Engineer: The target is a helix-turn-helix DNA binding domain protein from unclassified Caudoviricetes: MSTSHMDMSGQILAALRRKAEAMTVGEVVDAVHRASGIRWHRSSVERALRRMVAGGMVDAVRQEAGSPRFEVTQ

The starting antibody Fv, numbered sequentially along each chain, is: VH: QVQLQQSGAELVKPGASVKLSCTPSGFDITKSLMQWVKQRPEQGLEWIGRILPQLGVTKYDPKFQGKATITADTSSNTAYLQLSSLTSEDTAVYYCASLRLSDYSDDFKIYWGQGTTVTVSS VL: DIEMTQSPSSLGVSVGEKVTMSCKSSQNLSVFDDSDYLLAWYQQKPGQSPKLLIYWGSTRDSGVPDRFTGTGSGTDFTLTISSVKAEDLAVYYCQQFLSTEFTFGAGTKLELK

The two are predicted to dock like this:
């Protein structure tokens, strides 16, 4: 009930703020699920993160190898 | 109808400072990312920086660190660009541009102001 | 941060010609291995503000004529005008939104032969 009343974007931002380190999409999906009980489809979370990066709310952290990571803009 | 209204033309002396404004109509700036862009006469577009007014977070191109200061006043729904220590190289048109993203679609909307001409005369 | 290189710097054309212009980025503009790229194209006519043509690399903004097409992937992007009209004479810019610094390309000027 607490975080589950937020829309998906709000749940993603809350999860990113909670963790001090940048997270992969899979880690975001899992963190949101643990906090809200909702497991959003991975592709929906990806689309939201892409929108948030273009909108300046989230930074995509450059990786030389491995999955991209995300954090709230500082 | 969405519009970004920018402040009027400025004629200023070298060494002075100027503060330009950009006020959207039709939406709240806390729902958008505000950008500032420089264009010298017959030159291309140079990205200066951006502000996320909801959080007060700014980012700048390194070329404009120390030259430009971007702020926003959410109570007046206005973003600002301050330029300091003006030289002839600062003579340009300065645009604001807003980016709005919908929570309900993948559309994003970019609106541009009409531009503000700053002329630095010796 | 991310360097954007446009070519050619200028291009002479006749009305009715097909035109292509290039925008190359120093980094892949996709966040994920898919086709949604954090890249926009703008048209700027003399004395006017820039106008959005294409976003997400290939999505046409509302009201933009079908003759404008954005294509490309990864680091290589192309704007195509299938049959140039006189009103298309402008400078065209690309801009990336992936990094924290939303850099522009230097522009491609389209002018009459």
């Amino acid at each position: 009930m607490s975080t589950s009343h937020m829309d998906m974007s709000g749940q993603i931002l809350a999860a990113l703020r909670r963790k001090a380190e940048a997270m992969t999409v899979g880690e975001v999906v899992d963190a949101v699920h643990r906090a809200s009980g909702i497991r959003w489809h991975r592709s929906s979370v990806e689309r939201a993160l892409r929108r948030m990066v273009a909108g300046g709310m989230v930074d995509a952290v450059r990786q030389e190898a491995g999955s991209p990571r995300f954090e709230v803009t500082q | 109808q969405v519009q970004l209204q920018q402040s009027g033309a400025e004629l200023v002396k070298p060494g002075a400072s100027v503060k330009l404004s950009c006020t959207p109509s039709g939406f709240d700036i806390t729902k958008s990312l505000m950008q500032w862009v420089k264009q010298r006469p017959e030159q291309g577009l140079e990205w200066i920086g951006r502000i996320l007014p909801q959080l007060g977070v700014t980012k700048y191109d390194p070329k404009f660190q120390g030259k430009a200061t971007i702020t926003a006043d959410t109570s007046s729904n206005t973003a600002y660009l301050q330029l300091s220590s003006l030289t002839s190289e600062d003579t340009a048109v300065y645009y604001c541009a807003s980016l709005r993203l919908s929570d309900y679609s993948d559309d994003f909307k970019i609106y541009w102001g009409q531009g503000t001409t700053v002329t630095v005369s010796s | 941060d991310i360097e954007m290189t446009q070519s050619p710097s200028s291009l002479g054309v006749s009305v009715g010609e097909k035109v292509t212009m290039s925008c190359k980025s120093s980094q892949n503009l996709s966040v994920f291995d898919d086709s949604d790229y954090l890249l926009a194209w703008y048209q700027q006519k003399p004395g006017q503000s820039p106008k959005l043509l294409i976003y997400w690399g290939s999505t046409r903004d509302s009201g933009v004529p079908d003759r404008f097409t954005g294509t490309g992937s990864g680091t290589d992007f192309t704007l195509t005008i299938s049959s140039v009209k006189a009103e298309d004479l402008a400078v065209y810019y690309c801009q990336q939104f992936l990094s924290t610094e939303f850099t522009f390309g230097a522009g491609t000027k389209l002018e009459l032969k």

Analyst: All structures and outcomes here are predicted rather than measured, so real binding may differ.

Engineer: Does light-chain Val31 to Trp make a stronger or weaker binder than the starting design?

Analyst: Weaker, by prediction. Val rests against target Phe70. Trp keeps that contact, reaches the target's Glu46, Leu49, Arg50 and Val53, and hydrogen-bonds to the Glu46 backbone, while light-chain Trp56 loses target Arg51. Despite its added contacts, the large ring may be too bulky here.

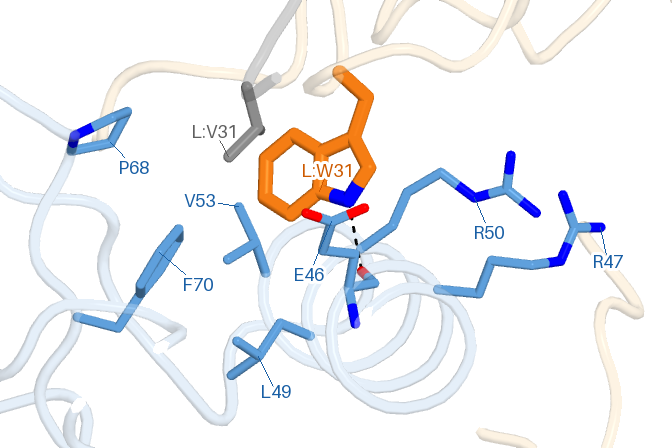
Light-chain Val31 to Trp, with the old side chain gray, the new one orange, and target residues including Glu46, Arg50 and Phe70 blue. Here and below, any dashes link polar atoms that lie close in one sampled model; the text counts only contacts that most of the models share.

Engineer: What's the binding verdict on heavy-chain Leu52 to Met?

Analyst: Unfavorable: weaker predicted binding. Both side chains lie against target Met57, and new hydrogen bonds appear elsewhere, so the contacts don't explain the loss. The more flexible Met may cost more to hold in place.

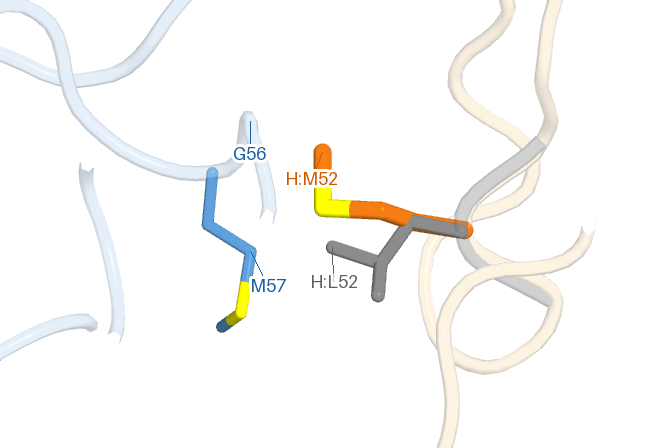
Heavy-chain Leu52 to Met near target Gly56 and Met57, with the old binder laid onto the new pose.

Engineer: What does heavy-chain Leu52 to Glu do to binding?

Analyst: It weakens modelled binding, so Leu stays. Glu still meets target Met57, but a charge probably suits that greasy neighbor poorly. Heavy-chain Val57 also loses target Thr73 and Gln74, and salt bridging to target Arg51 shifts from heavy-chain Asp106 to Asp103 and Asp107.

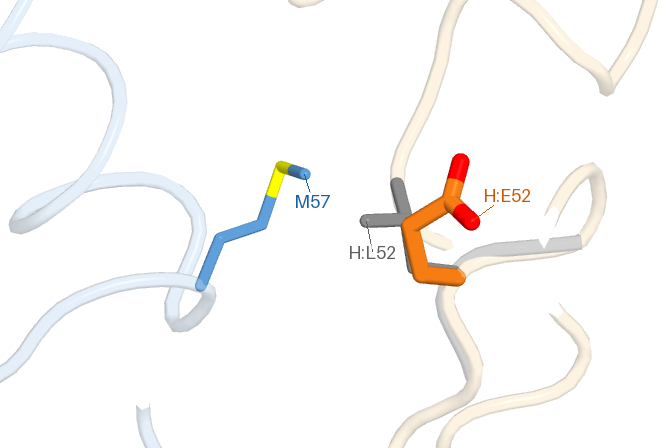
Heavy-chain Leu52 to Glu beside target Met57, with the old binder laid onto the new pose.

Engineer: Is the light-chain Leu98 to Tyr variant stronger or weaker?

Analyst: Neither; it is predicted to be about on par, and is not kept. Leu only grazes target Val53 and Ala60, while Tyr leans on target Arg62. Heavy-chain Val57 loses target Thr73, perhaps offsetting that gain.

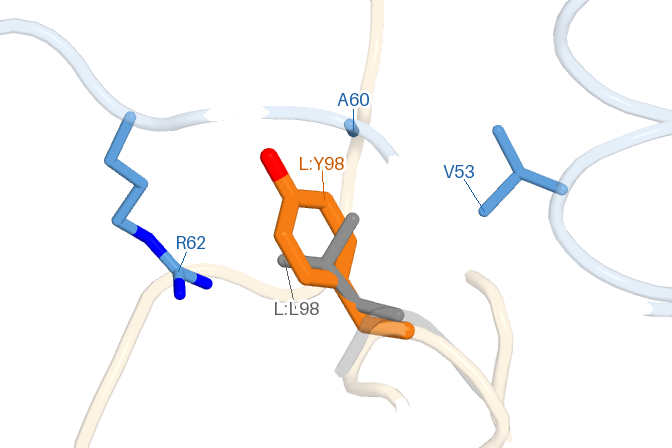
Light-chain Leu98 to Tyr with target Val53, Ala60 and Arg62.

Engineer: What's the verdict on light-chain Asp36 to Glu?

Analyst: Indifferent: no real change in computed binding, so Asp stays. Either acid lies against target Arg50 and forms a salt bridge with it, so the extra length seems to add nothing.

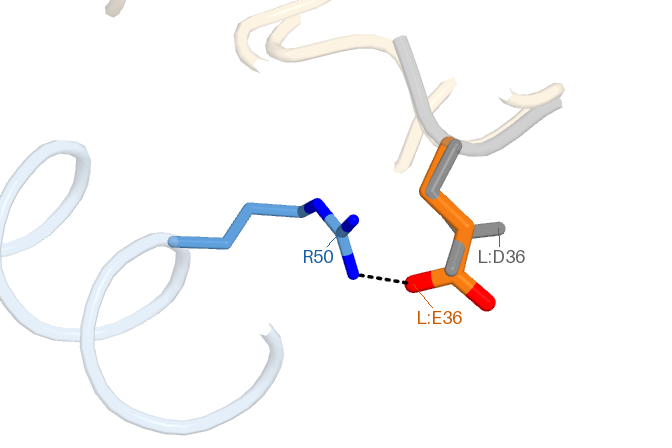
Light-chain Asp36 to Glu beside target Arg50.

Engineer: How does light-chain Phe32 to Tyr affect binding?

Analyst: It is expected to weaken it. This CDR-L1 Phe sits against target Val25, Glu46, Pro68 and Phe70. Tyr trades Pro68 for target Arg50, and although light-chain Val31 picks up Pro68, light-chain Trp56 loses target Ala54. The hydroxyl may fit this largely nonpolar patch badly.

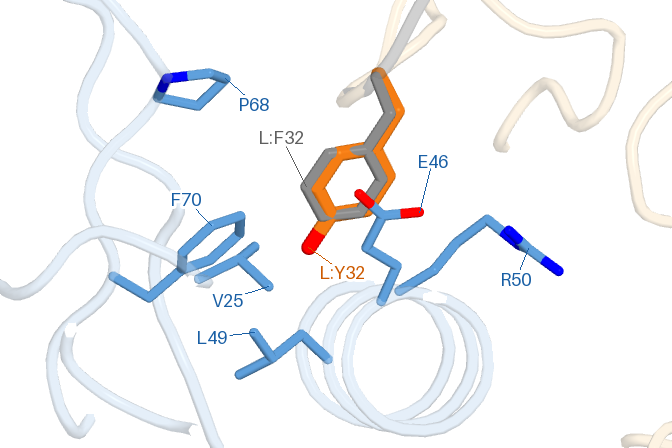
Light-chain Phe32 to Tyr among target Val25, Glu46, Arg50, Pro68 and Phe70.

Engineer: Is light-chain Asp36 to Ala stronger or weaker than the best design so far?

Analyst: Stronger in the prediction, and the mutation carries forward. Ala still touches target Arg50 but gives up the salt bridge. Light-chain Asp34 already pairs with that arginine, so a second acid may not repay the cost of shedding its water.

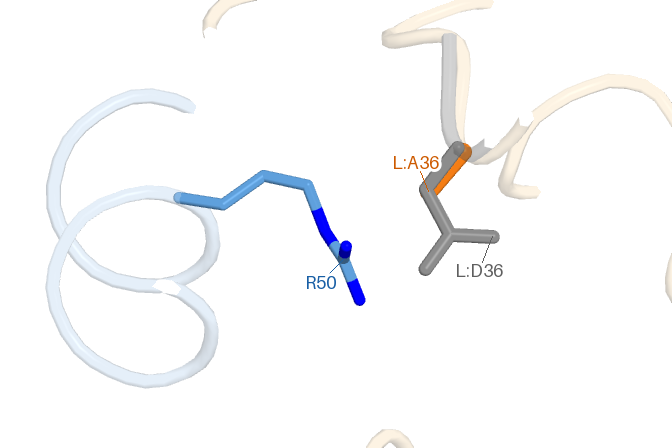
Light-chain Asp36 to Ala beside target Arg50.

Engineer: What's the binding verdict on heavy-chain Lys59 to Leu?

Analyst: Unfavorable: modelled binding is weaker. In the best design so far, this CDR-H2 Lys only brushes target Thr73 and Gln74, and Leu makes no lasting contact. Lys hydrogen-bonds to the Gln74 backbone in the starting design, which suggests its long polar reach is useful.

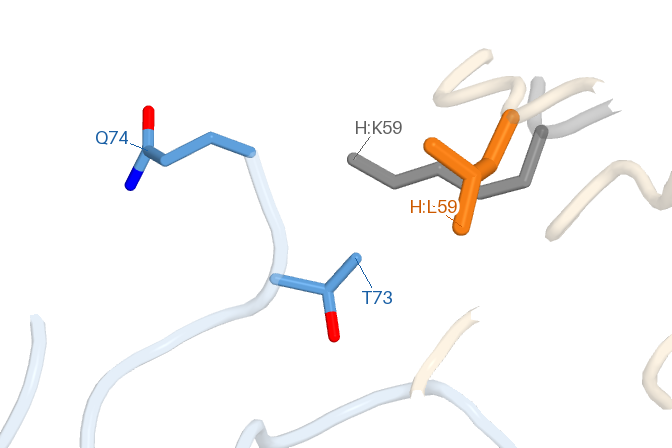
Heavy-chain Lys59 to Leu with target Thr73 and Gln74.

Engineer: What does light-chain Leu38 to Phe do to binding?

Analyst: It strengthens predicted binding and joins light-chain Ala36 in the best design so far. Both side chains touch Arg50, Val53 and Ala54 on a target helix, but the ring may cover them more fully. Elsewhere, some contacts with target Arg51 and Ala54 go, while heavy-chain Leu55 gains target Met57 and light-chain Gln27 hydrogen-bonds to target Arg62.

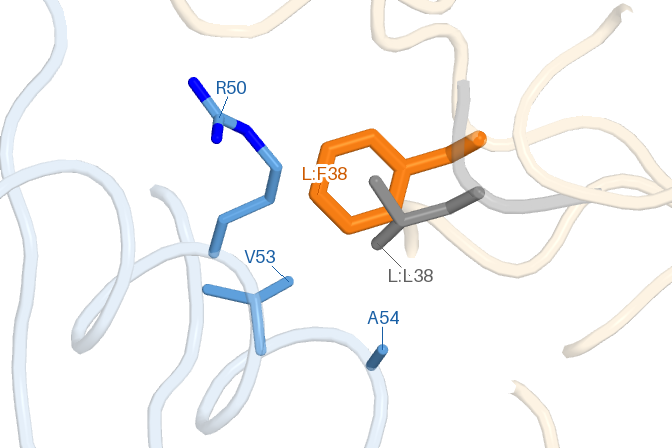
Light-chain Leu38 to Phe with target Arg50, Val53 and Ala54.

Engineer: Does light-chain Gln27 to Val make a stronger or weaker binder?

Analyst: Neither, as computed, so Gln stays. Val replaces the hydrogen bond to target Arg62 with simple packing, and the heavy chain gains contacts with target Arg50, Arg51 and Met57. That hydrogen bond appears replaceable.

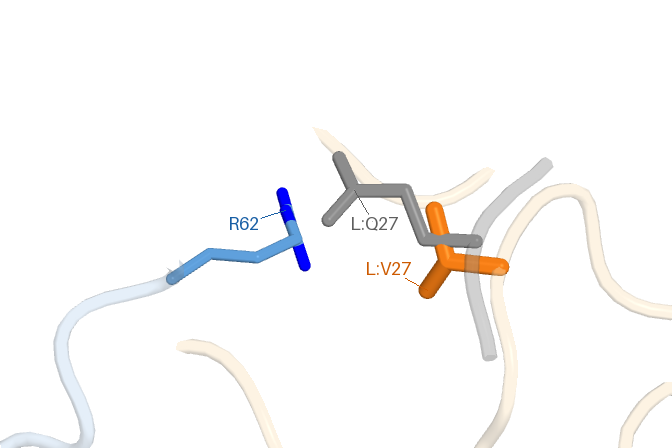
Light-chain Gln27 to Val beside target Arg62.

Engineer: What's the verdict on light-chain Leu98 to Thr?

Analyst: Unfavorable: weaker binding is expected. From CDR-L3, Leu skims target Val53 and Ala60, and Thr skims Val53 and Arg62, so these contacts explain little. Since Tyr is tolerated in an earlier step, the position may prefer a larger side chain with more nonpolar surface.

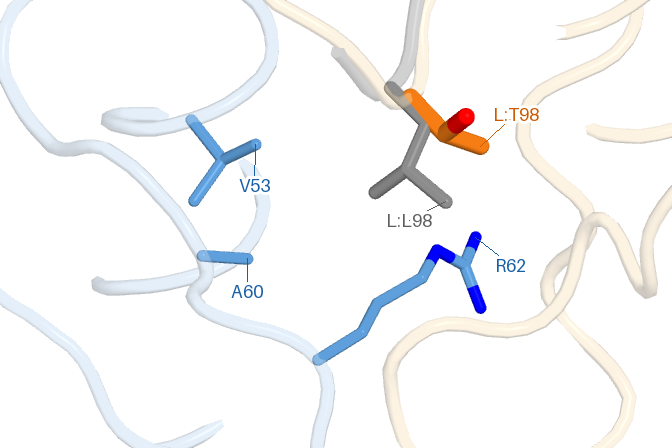
Light-chain Leu98 to Thr with target Val53, Ala60 and Arg62.

Engineer: What does heavy-chain Ser105 to Thr do?

Analyst: Nothing notable; predicted binding holds steady, and Ser stays. Either residue at this CDR-H3 position has only glancing contact with target Arg51, so the added methyl probably has little to press against.

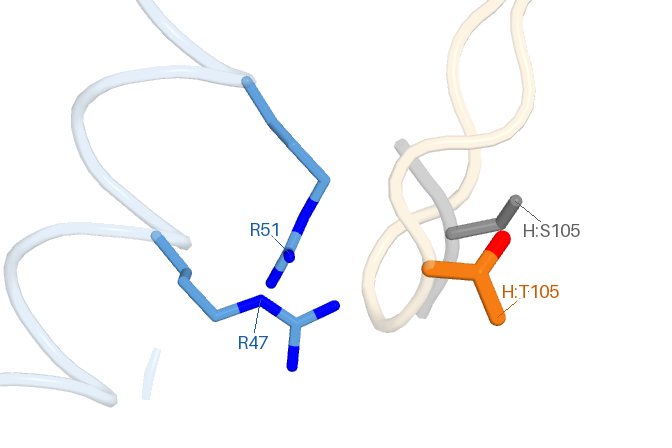
Heavy-chain Ser105 to Thr with target Arg47 and Arg51.

Engineer: Is light-chain Val31 to Leu stronger or weaker than the best design so far?

Analyst: Stronger, as modelled, and it is kept. At this step Val touches target Pro68 and Phe70, whereas Leu spans Val53, Arg62 and Phe70. Heavy-chain Lys59 also gains a salt bridge with target Asp59, and light-chain Leu98 settles against target Arg62. Leu plausibly adds reach without the bulk of Trp.

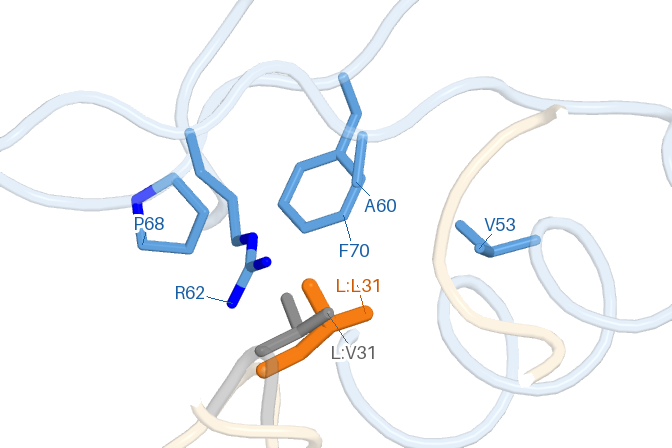
Light-chain Val31 to Leu among target Val53, Arg62, Pro68 and Phe70.

Engineer: What's the binding verdict on heavy-chain Leu101 to Val?

Analyst: Indifferent: no real change is predicted, so Leu stays. Leu contacts target Ala54, and Val adds Arg51 and Gly55. Either branched, nonpolar side chain seems adequate at this end of the helix.

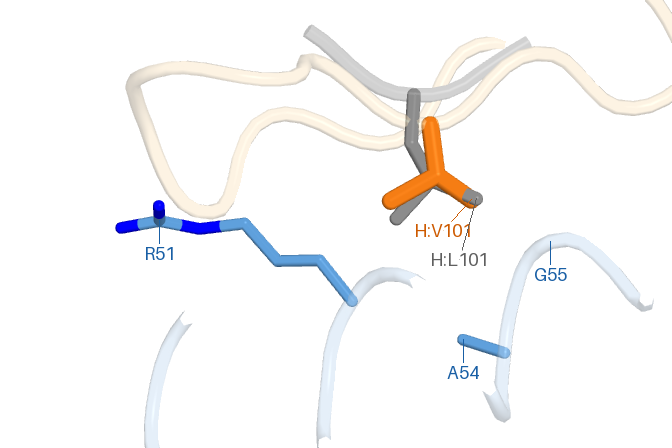
Heavy-chain Leu101 to Val with target Arg51, Ala54 and Gly55.

Engineer: What does heavy-chain Asp103 to Leu do to binding?

Analyst: Computed binding holds steady, so the mutation is dropped. The backbone hydrogen bond to target Arg51 survives the side-chain swap. Leu adds packing with target Ser9 and Met52, but heavy-chain Leu55 loses target Met57, and heavy-chain Leu101 moves from target Ala54 to Gly55. The changes may cancel.

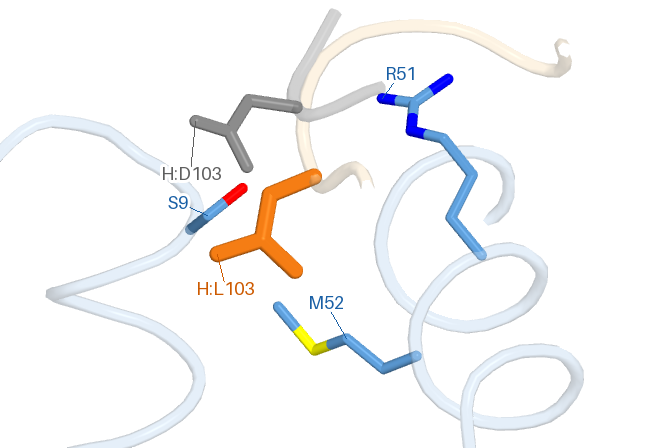
Heavy-chain Asp103 to Leu with target Ser9, Arg51 and Met52.

Engineer: Which design is best overall?

Analyst: The one with light-chain Val31 to Leu, Asp36 to Ala and Leu38 to Phe, all in CDR-L1. It is predicted to bind far better than the start, with a confidently modelled interface: VH: QVQLQQSGAELVKPGASVKLSCTPSGFDITKSLMQWVKQRPEQGLEWIGRILPQLGVTKYDPKFQGKATITADTSSNTAYLQLSSLTSEDTAVYYCASLRLSDYSDDFKIYWGQGTTVTVSS VL: DIEMTQSPSSLGVSVGEKVTMSCKSSQNLSLFDDSAYFLAWYQQKPGQSPKLLIYWGSTRDSGVPDRFTGTGSGTDFTLTISSVKAEDLAVYYCQQFLSTEFTFGAGTKLELK

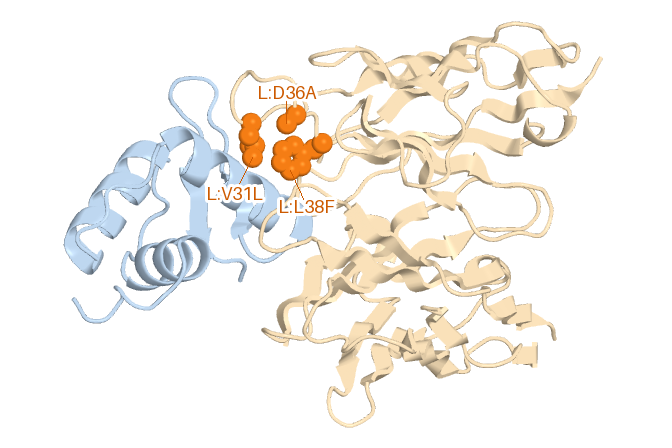
The whole final complex, with the target pale blue, the binder pale orange and the mutated side chains as orange spheres.

Engineer: What does this target want from a binder?

Analyst: The predictions favor well-sized nonpolar side chains over the target's helix and neighboring strand. Light-chain Phe38 and Trp56 cover target Arg50 and Ala54, while light-chain Leu31 and Phe32 meet target Phe70. Beside target Arg50, they favor a small neutral residue at light-chain position 36, with light-chain Asp34 supplying the salt bridge.

On the heavy chain, they favor Leu52 against target Met57 and Lys59 near target Asp59 and Gln74. Heavy-chain Asp106 pairs with target Arg51, though no step changes it.

They disfavor Trp31, Tyr32 and Thr98 on the light chain, and Met52, Glu52 and Leu59 on the heavy chain. Added contacts alone don't reliably improve predicted binding; size and chemical fit appear to matter more.